Interface mutations in a nanobody designed against a C-type lectin domain of mouse macrophage mannose receptor 1

Target sequence: YGKSSYSLMKLKLPWHEAETYCKDHTSLLASILDPYSNAFAWMKMHPFNVPIWIALNSNLTNNEYTWTDRWRVRYTNWGADEPKLKSACVYMDVDGYWRTSYCNESFYFLCK

Starting nanobody (VHH) sequence: QVQLVESGGGLVQAGGSLRLACIASGRTSDINAMAWFRQAPGKEREFVAAIMWNSGRAYYGESVKGRFTISRDNAKNTVYLQMNRLKPEDTAVYFCAALLRGGFFDGLPESMNFWGQGTQVTVSS

Here is the predicted structure of the unmutated complex.
Amino acid sequence: YGKSSYSLMKLKLPWHEAETYCKDHTSLLASILDPYSNAFAWMKMHPFNVPIWIALNSNLTNNEYTWTDRWRVRYTNWGADEPKLKSACVYMDVDGYWRTSYCNESFYFLCK
Amino acid sequence: QVQLVESGGGLVQAGGSLRLACIASGRTSDINAMAWFRQAPGKEREFVAAIMWNSGRAYYGESVKGRFTISRDNAKNTVYLQMNRLKPEDTAVYFCAALLRGGFFDGLPESMNFWGQGTQVTVSS
């Protein structure tokens, strides 16, 4: 995003706790709205070779994937056969592609 | 300026417990979070635990999760670290650190604004 920067949180948390952690620092779990932002996020995580939570999840009602900051989902970078889980949270894998996982899994995460 | 003073360190047998305290003084109204780090000889400072000042939410490093508990007393500007089931690997100098409002704690020591002098914890096998 324009003046925004991504910060990699080197703490492993479940998705909802990661969201709360970013808010505790007057920040948000990172939304990724274009391929340039995806590249920047990937650059932050790449030296550590770890998956990271991003701000995309699906709700139980319609299984629609939405950003928690309410930006429209226009750009996606799904890995092969993704999204494969219903009612799931989304992480960026070490290859920069997005994959679904259960929200109680703990990953590092990205705040913006 | 914020000054941080640790206390409660000492020698303890493996399996034992210690409770550290960190008292903050000076311009403490600007504190957003307080944290504990530790440093063993020849190693870099390692994140142990952090507590957000307003919410009271606590976060832990993987090596201490389930064994250590961070808590706070806002009226006394004091943070505690309860260390249970201590192991020889927990031997280190433990440092208290403070993060000011506007700061961002990413799990690394470079993010912290103020540091205490440290207190030695030694766990004998």
């Amino acid at each position: 995003y324009g003046k925004s920067s991504y910060s990699l949180m080197k703490l492993k948390l479940p998705w909802h706790e990661a969201e709360t952690y970013c808010k505790d620092h007057t920040s948000l779990l990172a939304s990724i709205l274009d391929p340039y932002s995806n590249a920047f996020a990937w650059m932050k995580m790449h030296p550590f070779n770890v998956p990271i939570w991003i701000a995309l999840n699906s709700n139980l009602t319609n299984n629609e994937y939405t950003w928690t900051d309410r930006w429209r989902v226009r750009y996606t970078n799904w890995g092969a056969d993704e999204p494969k889980l219903k009612s799931a949270c989304v992480y960026m894998d070490v290859d920069g592609y997005w994959r679904t996982s259960y929200c109680n899994e703990s990953f590092y995460f990205l705040c913006k | 300026q914020v000054q941080l003073v640790e206390s409660g360190g000492g020698l303890v047998q493996a399996g034992g417990s210690l409770r550290l305290a960190c008292i903050a003084s000076g311009r403490t109204s600007d504190i957003n979070a307080m944290a504990w780090f530790r440093q063993a000889p020849g190693k870099e400072r390692e994140f142990v635990a952090a507590i957000m000042w307003n919410s009271g939410r606590a976060y832990y490093g993987e090596s201490v999760k389930g064994r250590f508990t961070i808590s706070r007393d806002n009226a006394k500007n004091t943070v505690y670290l309860q260390m249970n089931r201590l192991k020889p690997e927990d031997t280190a100098v433990y440092f208290c650190a403070a993060l000011l409002r506007g700061g961002f704690f990413d799990g690394l020591p470079e993010s912290m604004n103020f540091w205490g002098q440290g207190t030695q914890v030694t766990v004998s096998s």

The site on this mannose receptor domain comprised strand residues S7, L8 and M9, loop residues K10, L11, K12, L13 and S27, and helical residues T20, Y21, D24 and H25. The binder approached it mainly through CDR2 and CDR3, while its framework residues F47 and E62 rested on target L11 and K12, respectively. Residues were numbered sequentially along each chain, without an antibody numbering scheme.

All structures, and all judgments of stronger or weaker binding, were computed rather than measured. Each candidate was built on and compared with the baseline, the best design up to that point.

The first candidate carried L108R in CDR3, where the leucine had rested against target K10. Modeling suggested that the binder lost affinity, and the starting design remained the baseline. No reliable bound structure emerged, but repulsion between the new arginine and the target lysine was a plausible cause.

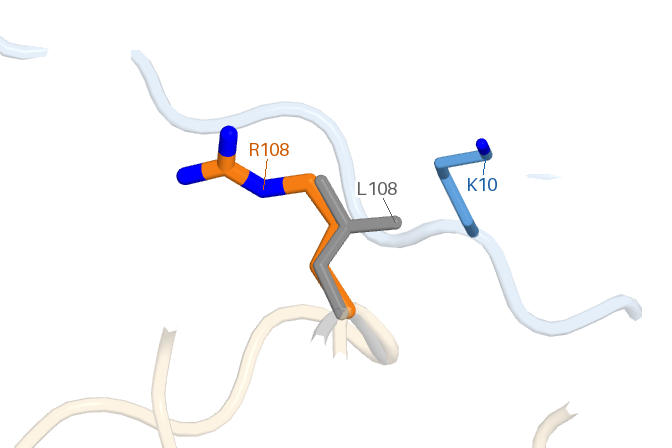
Binder mutation L108R beside target K10, with the old side chain in gray, the new one in orange and target residues in blue. These views use one predicted model apiece and draw its polar contacts as dashes; the text follows the consensus of the predictions, so the two can differ.

F105I replaced a CDR3 phenylalanine that lay against target H25 and made a backbone hydrogen bond with target Y21. With this mutation, the target was predicted to find the binder a looser partner, and it was not kept. The complex could not be modeled with confidence. Isoleucine lacks the flat ring and branches close to the main chain, so it may have disturbed both packing and backbone geometry.

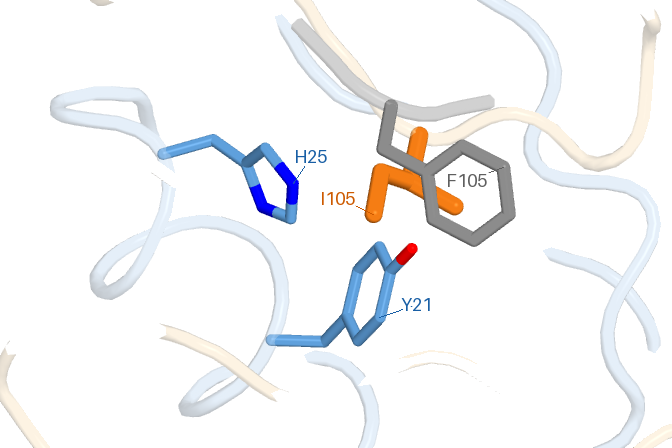
Binder mutation F105I with target Y21 and H25.

M52R/F104Q altered a CDR2 methionine touching target D24 and H25, and a CDR3 phenylalanine covering target S7, M9, H25, S27 and C111. The candidate ranked below the baseline in predicted binding and was set aside. Its placement on the target was uncertain. A polar glutamine may have suited the partly nonpolar patch around M9 poorly, although the two mutations could not be separated.

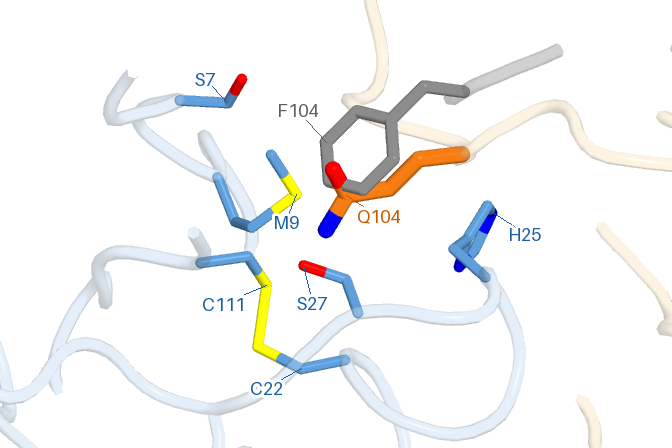
Binder mutation F104Q, superimposed on the earlier design's pose, with target S7, M9, C22, H25, S27 and C111.

Y59H changed a CDR2 tyrosine that packed against target L13 and Y21 and hydrogen-bonded to target D24. Introducing it lowered the computed affinity, so the tyrosine stayed. No dependable contacts were obtained, but the smaller, more polar histidine probably covered L13 and Y21 less well.

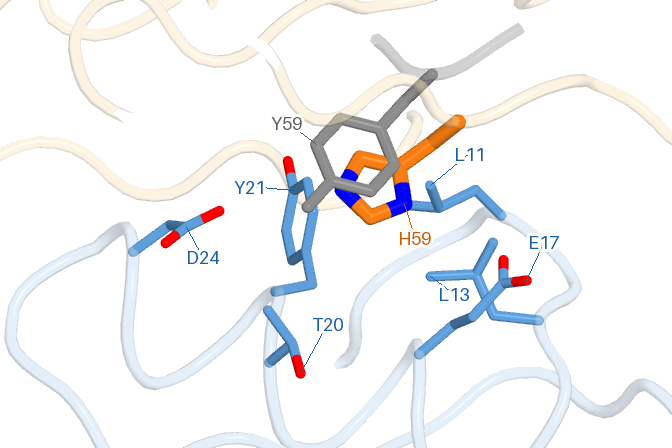
Binder mutation Y59H with target L11, L13, E17, T20, Y21 and D24.

N32F/D106N combined a CDR1 position that only grazed target D24 with a CDR3 position that contacted target M9 and shared a main-chain hydrogen bond with target K10. In predicted binding, the variant was improved, and it became the baseline. Binder F32 now lay against target H25, and N106 kept both interactions of the aspartate. Elsewhere, binder M52 lost contact with target D24 and H25, and binder Y59 lost its hydrogen bond to D24. The new aromatic contact, the removal of a charge beside nonpolar M9, or both may have outweighed those losses.

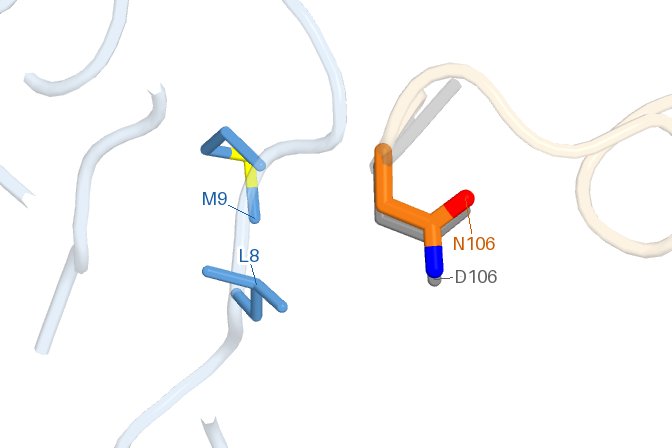
Binder mutation D106N with target L8 and M9.

F104Y/L108R added a hydroxyl to the ring lying on target M9, H25, S27 and C111, and replaced the leucine next to target K10. Modeling indicated a large loss of affinity, and the baseline stood. No credible binding mode was found. L108R had already been unfavorable alone, so charge repulsion probably contributed, while the share due to the tyrosine was unknown.

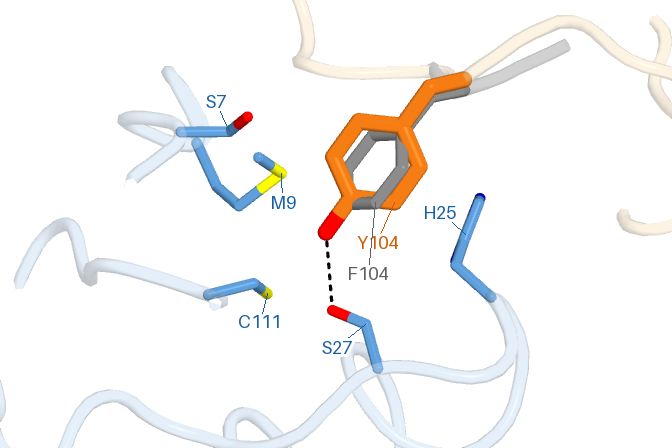
Binder mutation F104Y with target S7, M9, H25, S27 and C111.

F32P/F104Y paired the same tyrosine with removal of the CDR1 ring that touched target H25. The resulting nanobody was expected to be a looser partner and was not retained. Binder P32 made no steady contact, and Y104 kept target M9 and H25 but no longer reached S27 or C111. Binder F105 gained packing against target L11 but lost a backbone hydrogen bond to H25 present in the baseline, and binder R57 lost its packing on target T20. Poorer engagement of the target helix was a reasonable explanation, though either mutation could have caused it.

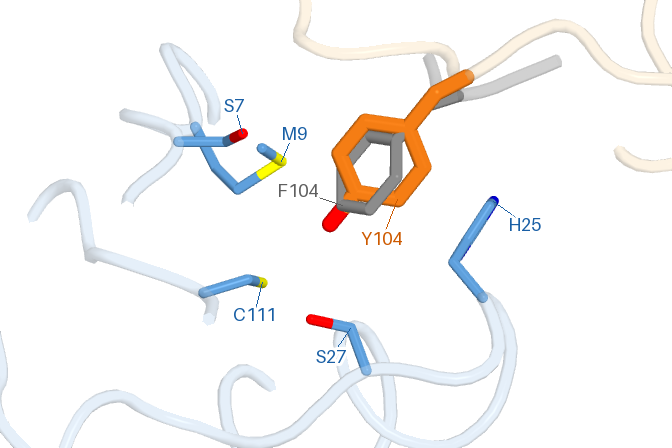
Binder mutation F104Y in the F32P/F104Y candidate, with target S7, M9, H25, S27 and C111.

F104M alone exchanged the ring over target M9, H25, S27 and C111 for a flexible thioether side chain. The candidate ranked above the baseline in predicted binding and took its place. Binder M104 touched only target M9 and H25, so the contacts did not explain the gain. Methionine may have fitted this surface with less strain while remaining nonpolar.

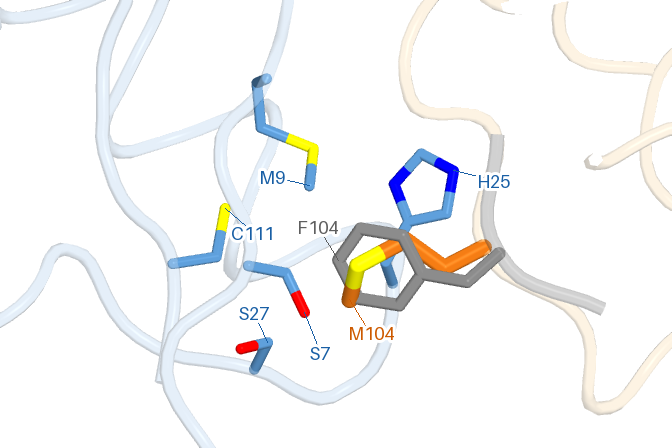
Binder mutation F104M with target S7, M9, H25, S27 and C111.

L108E/M112L changed two CDR3 residues, a leucine that by then only brushed target K10 and a methionine without steady target contact. Introducing the pair raised the computed affinity, and both were carried forward. Binder E108 packed against K10 and formed a salt bridge with it, whereas L112 made no lasting contact. Binder M52 also regained target D24 and H25, and Y59 regained its hydrogen bond to D24. Charge complementarity would account for the opposite results of glutamate and arginine at position 108, although an indirect contribution from L112 was not excluded.

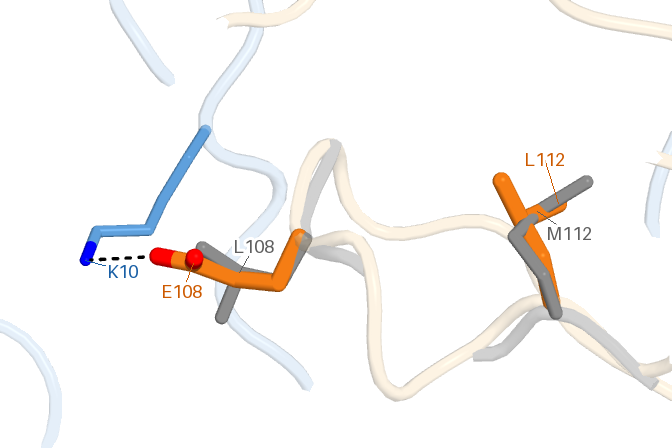
Binder mutations L108E/M112L with target K10.

F105L/N106L replaced adjacent residues, the first making backbone hydrogen bonds with target Y21 and H25, the second touching target M9 and pairing with the main chain of K10. Predicted binding was severely impaired, and the candidate was discarded. It could not be placed reliably on the target. Leucine can in principle form the same backbone bonds, which suggested that one or both original side chains helped hold the loop in position.

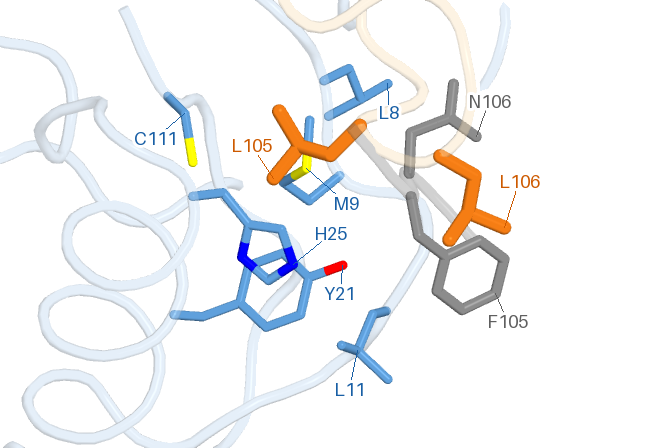
Binder mutations F105L/N106L with target L8, M9, L11, Y21, H25 and C111.

M52R/G107P altered the methionine resting on target D24 and H25 and a CDR3 glycine in marginal contact with target K10 and L11. Modeling suggested that the binder lost much of its affinity, and neither mutation was kept. The bound arrangement was unresolved. Arginine might have paired with D24, but its bulk, or the backbone restriction imposed by proline, may have outweighed any such attraction.

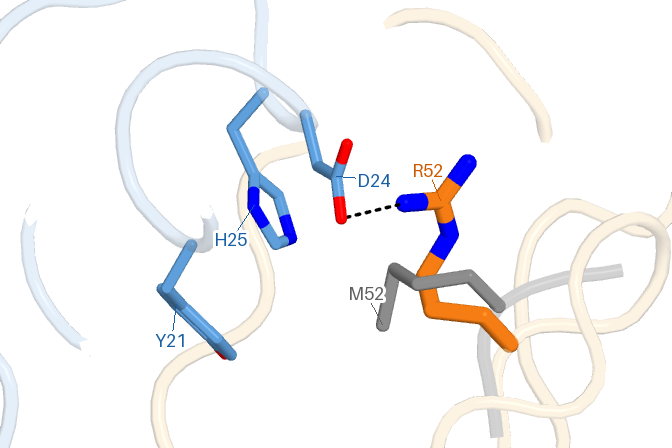
Binder mutation M52R with target Y21, D24 and H25.

R57G/F105W removed the CDR2 arginine that lay on target T20 and formed a salt bridge with D24, and enlarged the residue bonded to target Y21 and H25. The target was predicted to find this nanobody a far looser partner, leaving the baseline unchanged. No trustworthy complex was obtained. Loss of the salt bridge and crowding by tryptophan were both possible causes.

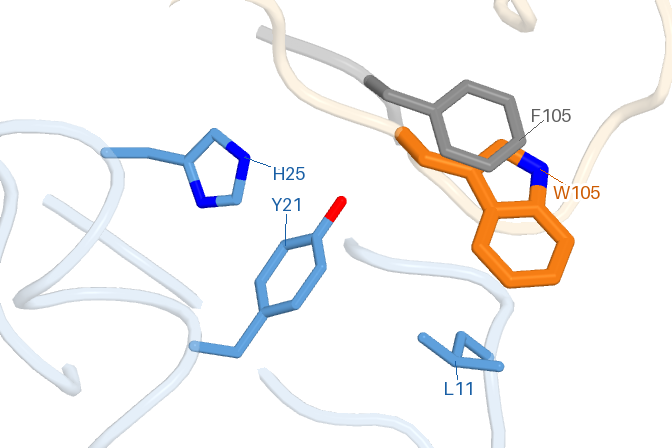
Binder mutation F105W with target L11, Y21 and H25.

A33L/N106T changed a CDR1 alanine with no steady target contact and the asparagine that touched target M9 and bonded to the K10 backbone. With these mutations, the binder ranked above the baseline in predicted affinity and replaced it. Binder L33 only grazed target Y21, and T106 kept the main-chain bond but lost the packing on M9. The hydrogen bond from binder Y59 to target D24 disappeared again. These contacts did not account for the gain, which may have reflected better support of the loop conformations.

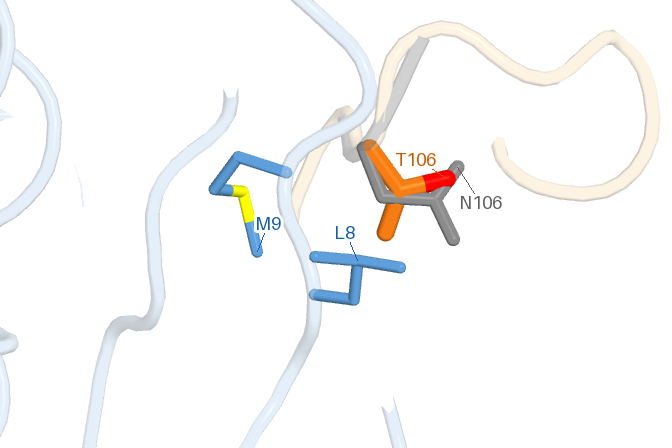
Binder mutation N106T with target L8 and M9.

M52Y/T106W placed aromatic residues where methionine had touched target D24 and threonine had paired with the backbone of target K10. In modeled binding, the variant was greatly impaired, and it was dropped. Its contacts could not be assigned with confidence, but one or both rings may have been too large for the available space.

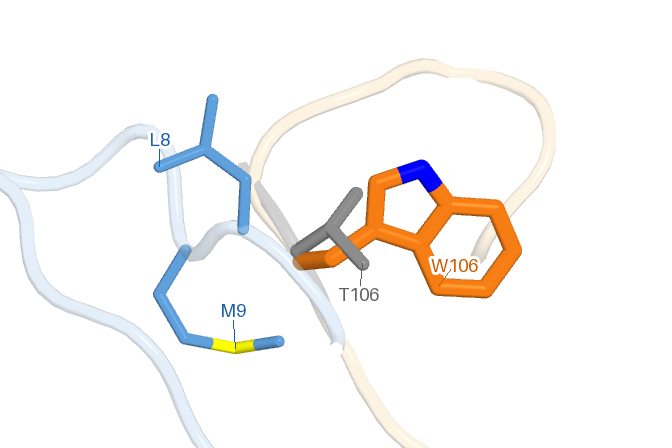
Binder mutation T106W with target L8 and M9.

F105N/G107M replaced the phenylalanine making backbone bonds with target Y21 and H25 and the glycine that skimmed target K10 and L11. Modeling pointed to a steep fall in affinity, so the baseline was retained. There was no well-defined bound structure. Removing the ring, or adding a side chain where glycine had allowed a close approach, could have displaced the CDR3 backbone.

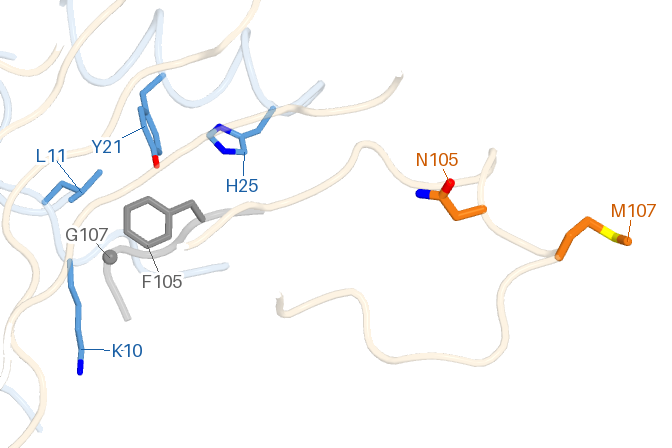
Binder mutations F105N/G107M, superimposed on the earlier design's pose, with target K10, L11, Y21 and H25.

L33N/T106N put a polar residue in place of the leucine grazing target Y21 and restored asparagine at the position bonded to target K10. The nanobody was expected to become a looser partner, and the mutations were not adopted. Binder N33 lightly touched target Y21 and H25, while N106 kept the K10 bond and recovered the packing on M9. Binder Y59 regained its hydrogen bond to target D24, but F105 lost its backbone bond to target H25. That bond had also been lost with F32P/F104Y, suggesting that it mattered more than the recovered contacts.

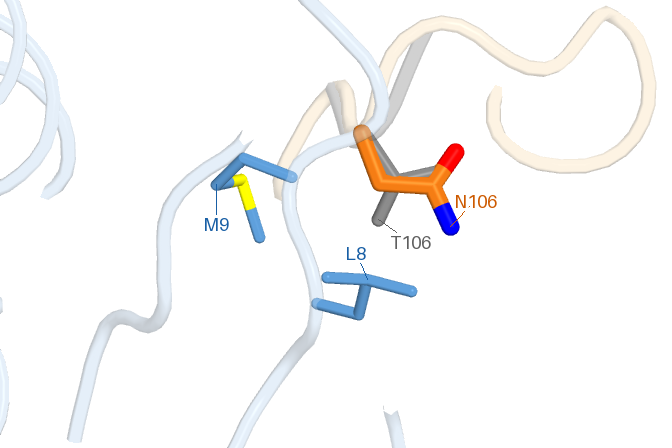
Binder mutation T106N with target L8 and M9.

R57N/G103P changed the arginine engaging target T20 and D24 and a CDR3 glycine at the edge of target H25. The candidate ranked far below the baseline in predicted binding and was rejected. Its position on the target remained uncertain. The shorter, neutral asparagine could not form the salt bridge, and proline may have distorted CDR3, so either could have been responsible.

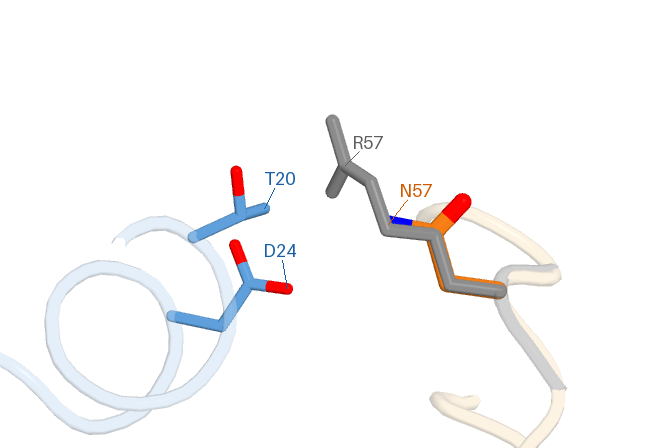
Binder mutation R57N, superimposed on the earlier design's pose, with target T20 and D24.

R57E/M104R reversed the charge of the residue paired with target D24 and replaced the methionine lying on target M9 and H25. Introducing both sharply lowered the computed affinity, and the baseline stood. No reliable complex was predicted. Glutamate would probably have been repelled by D24, and arginine would have brought a charge to a patch where nonpolar side chains had fared best.

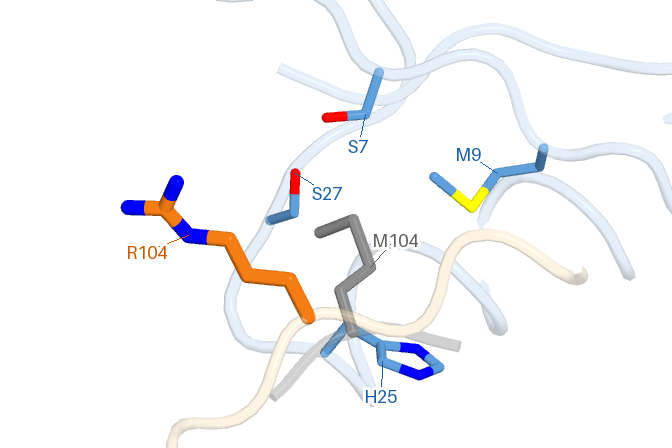
Binder mutation M104R, superimposed on the earlier design's pose, with target S7, M9, H25 and S27.

The best design overall was the baseline established by A33L/N106T, which differed from the start by N32F/A33L/F104M/D106T/L108E/M112L. It ranked far above the starting nanobody in predicted binding, and its interface was modeled with confidence.

Final nanobody sequence: QVQLVESGGGLVQAGGSLRLACIASGRTSDIFLMAWFRQAPGKEREFVAAIMWNSGRAYYGESVKGRFTISRDNAKNTVYLQMNRLKPEDTAVYFCAALLRGGMFTGEPESLNFWGQGTQVTVSS

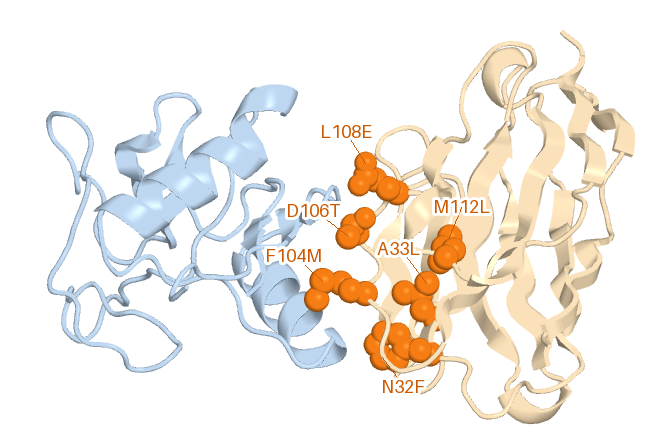
The final complex, with the target in pale blue, the binder in pale orange and side chains differing from the start as orange spheres.

Taken together, the predictions favored a binder whose CDR3 was secured by backbone hydrogen bonds, from F105 to target Y21 and H25 and from T106 to target K10, flanked by salt bridges from R57 to target D24 and from E108 to target K10. They favored flexible, nonpolar methionine at binder position 104 against target M9 and H25, the only gain traced to a single mutation. Single mutations also supported keeping phenylalanine at 105 and tyrosine at 59, whose packing on target L13 and Y21 appeared more important than its hydrogen bond. Support for an aromatic residue at binder position 32, leucines at 33 and 112, a small neutral polar residue at 106, methionine at 52 and the two salt bridges came from paired mutations and was less specific. Binder framework residues completed the interface, with F47 on target L11, E62 on target K12 and K65 hydrogen-bonded to the K12 backbone, but they were never varied.

The predictions disfavored a positive charge at binder position 108 and every candidate that replaced R57 or F105. Also disfavored, though only examined alongside other mutations, were arginine or tyrosine at 52, glutamine, arginine or tyrosine at 104, large nonpolar residues at 106, and replacement of the CDR3 glycines at 103 and 107.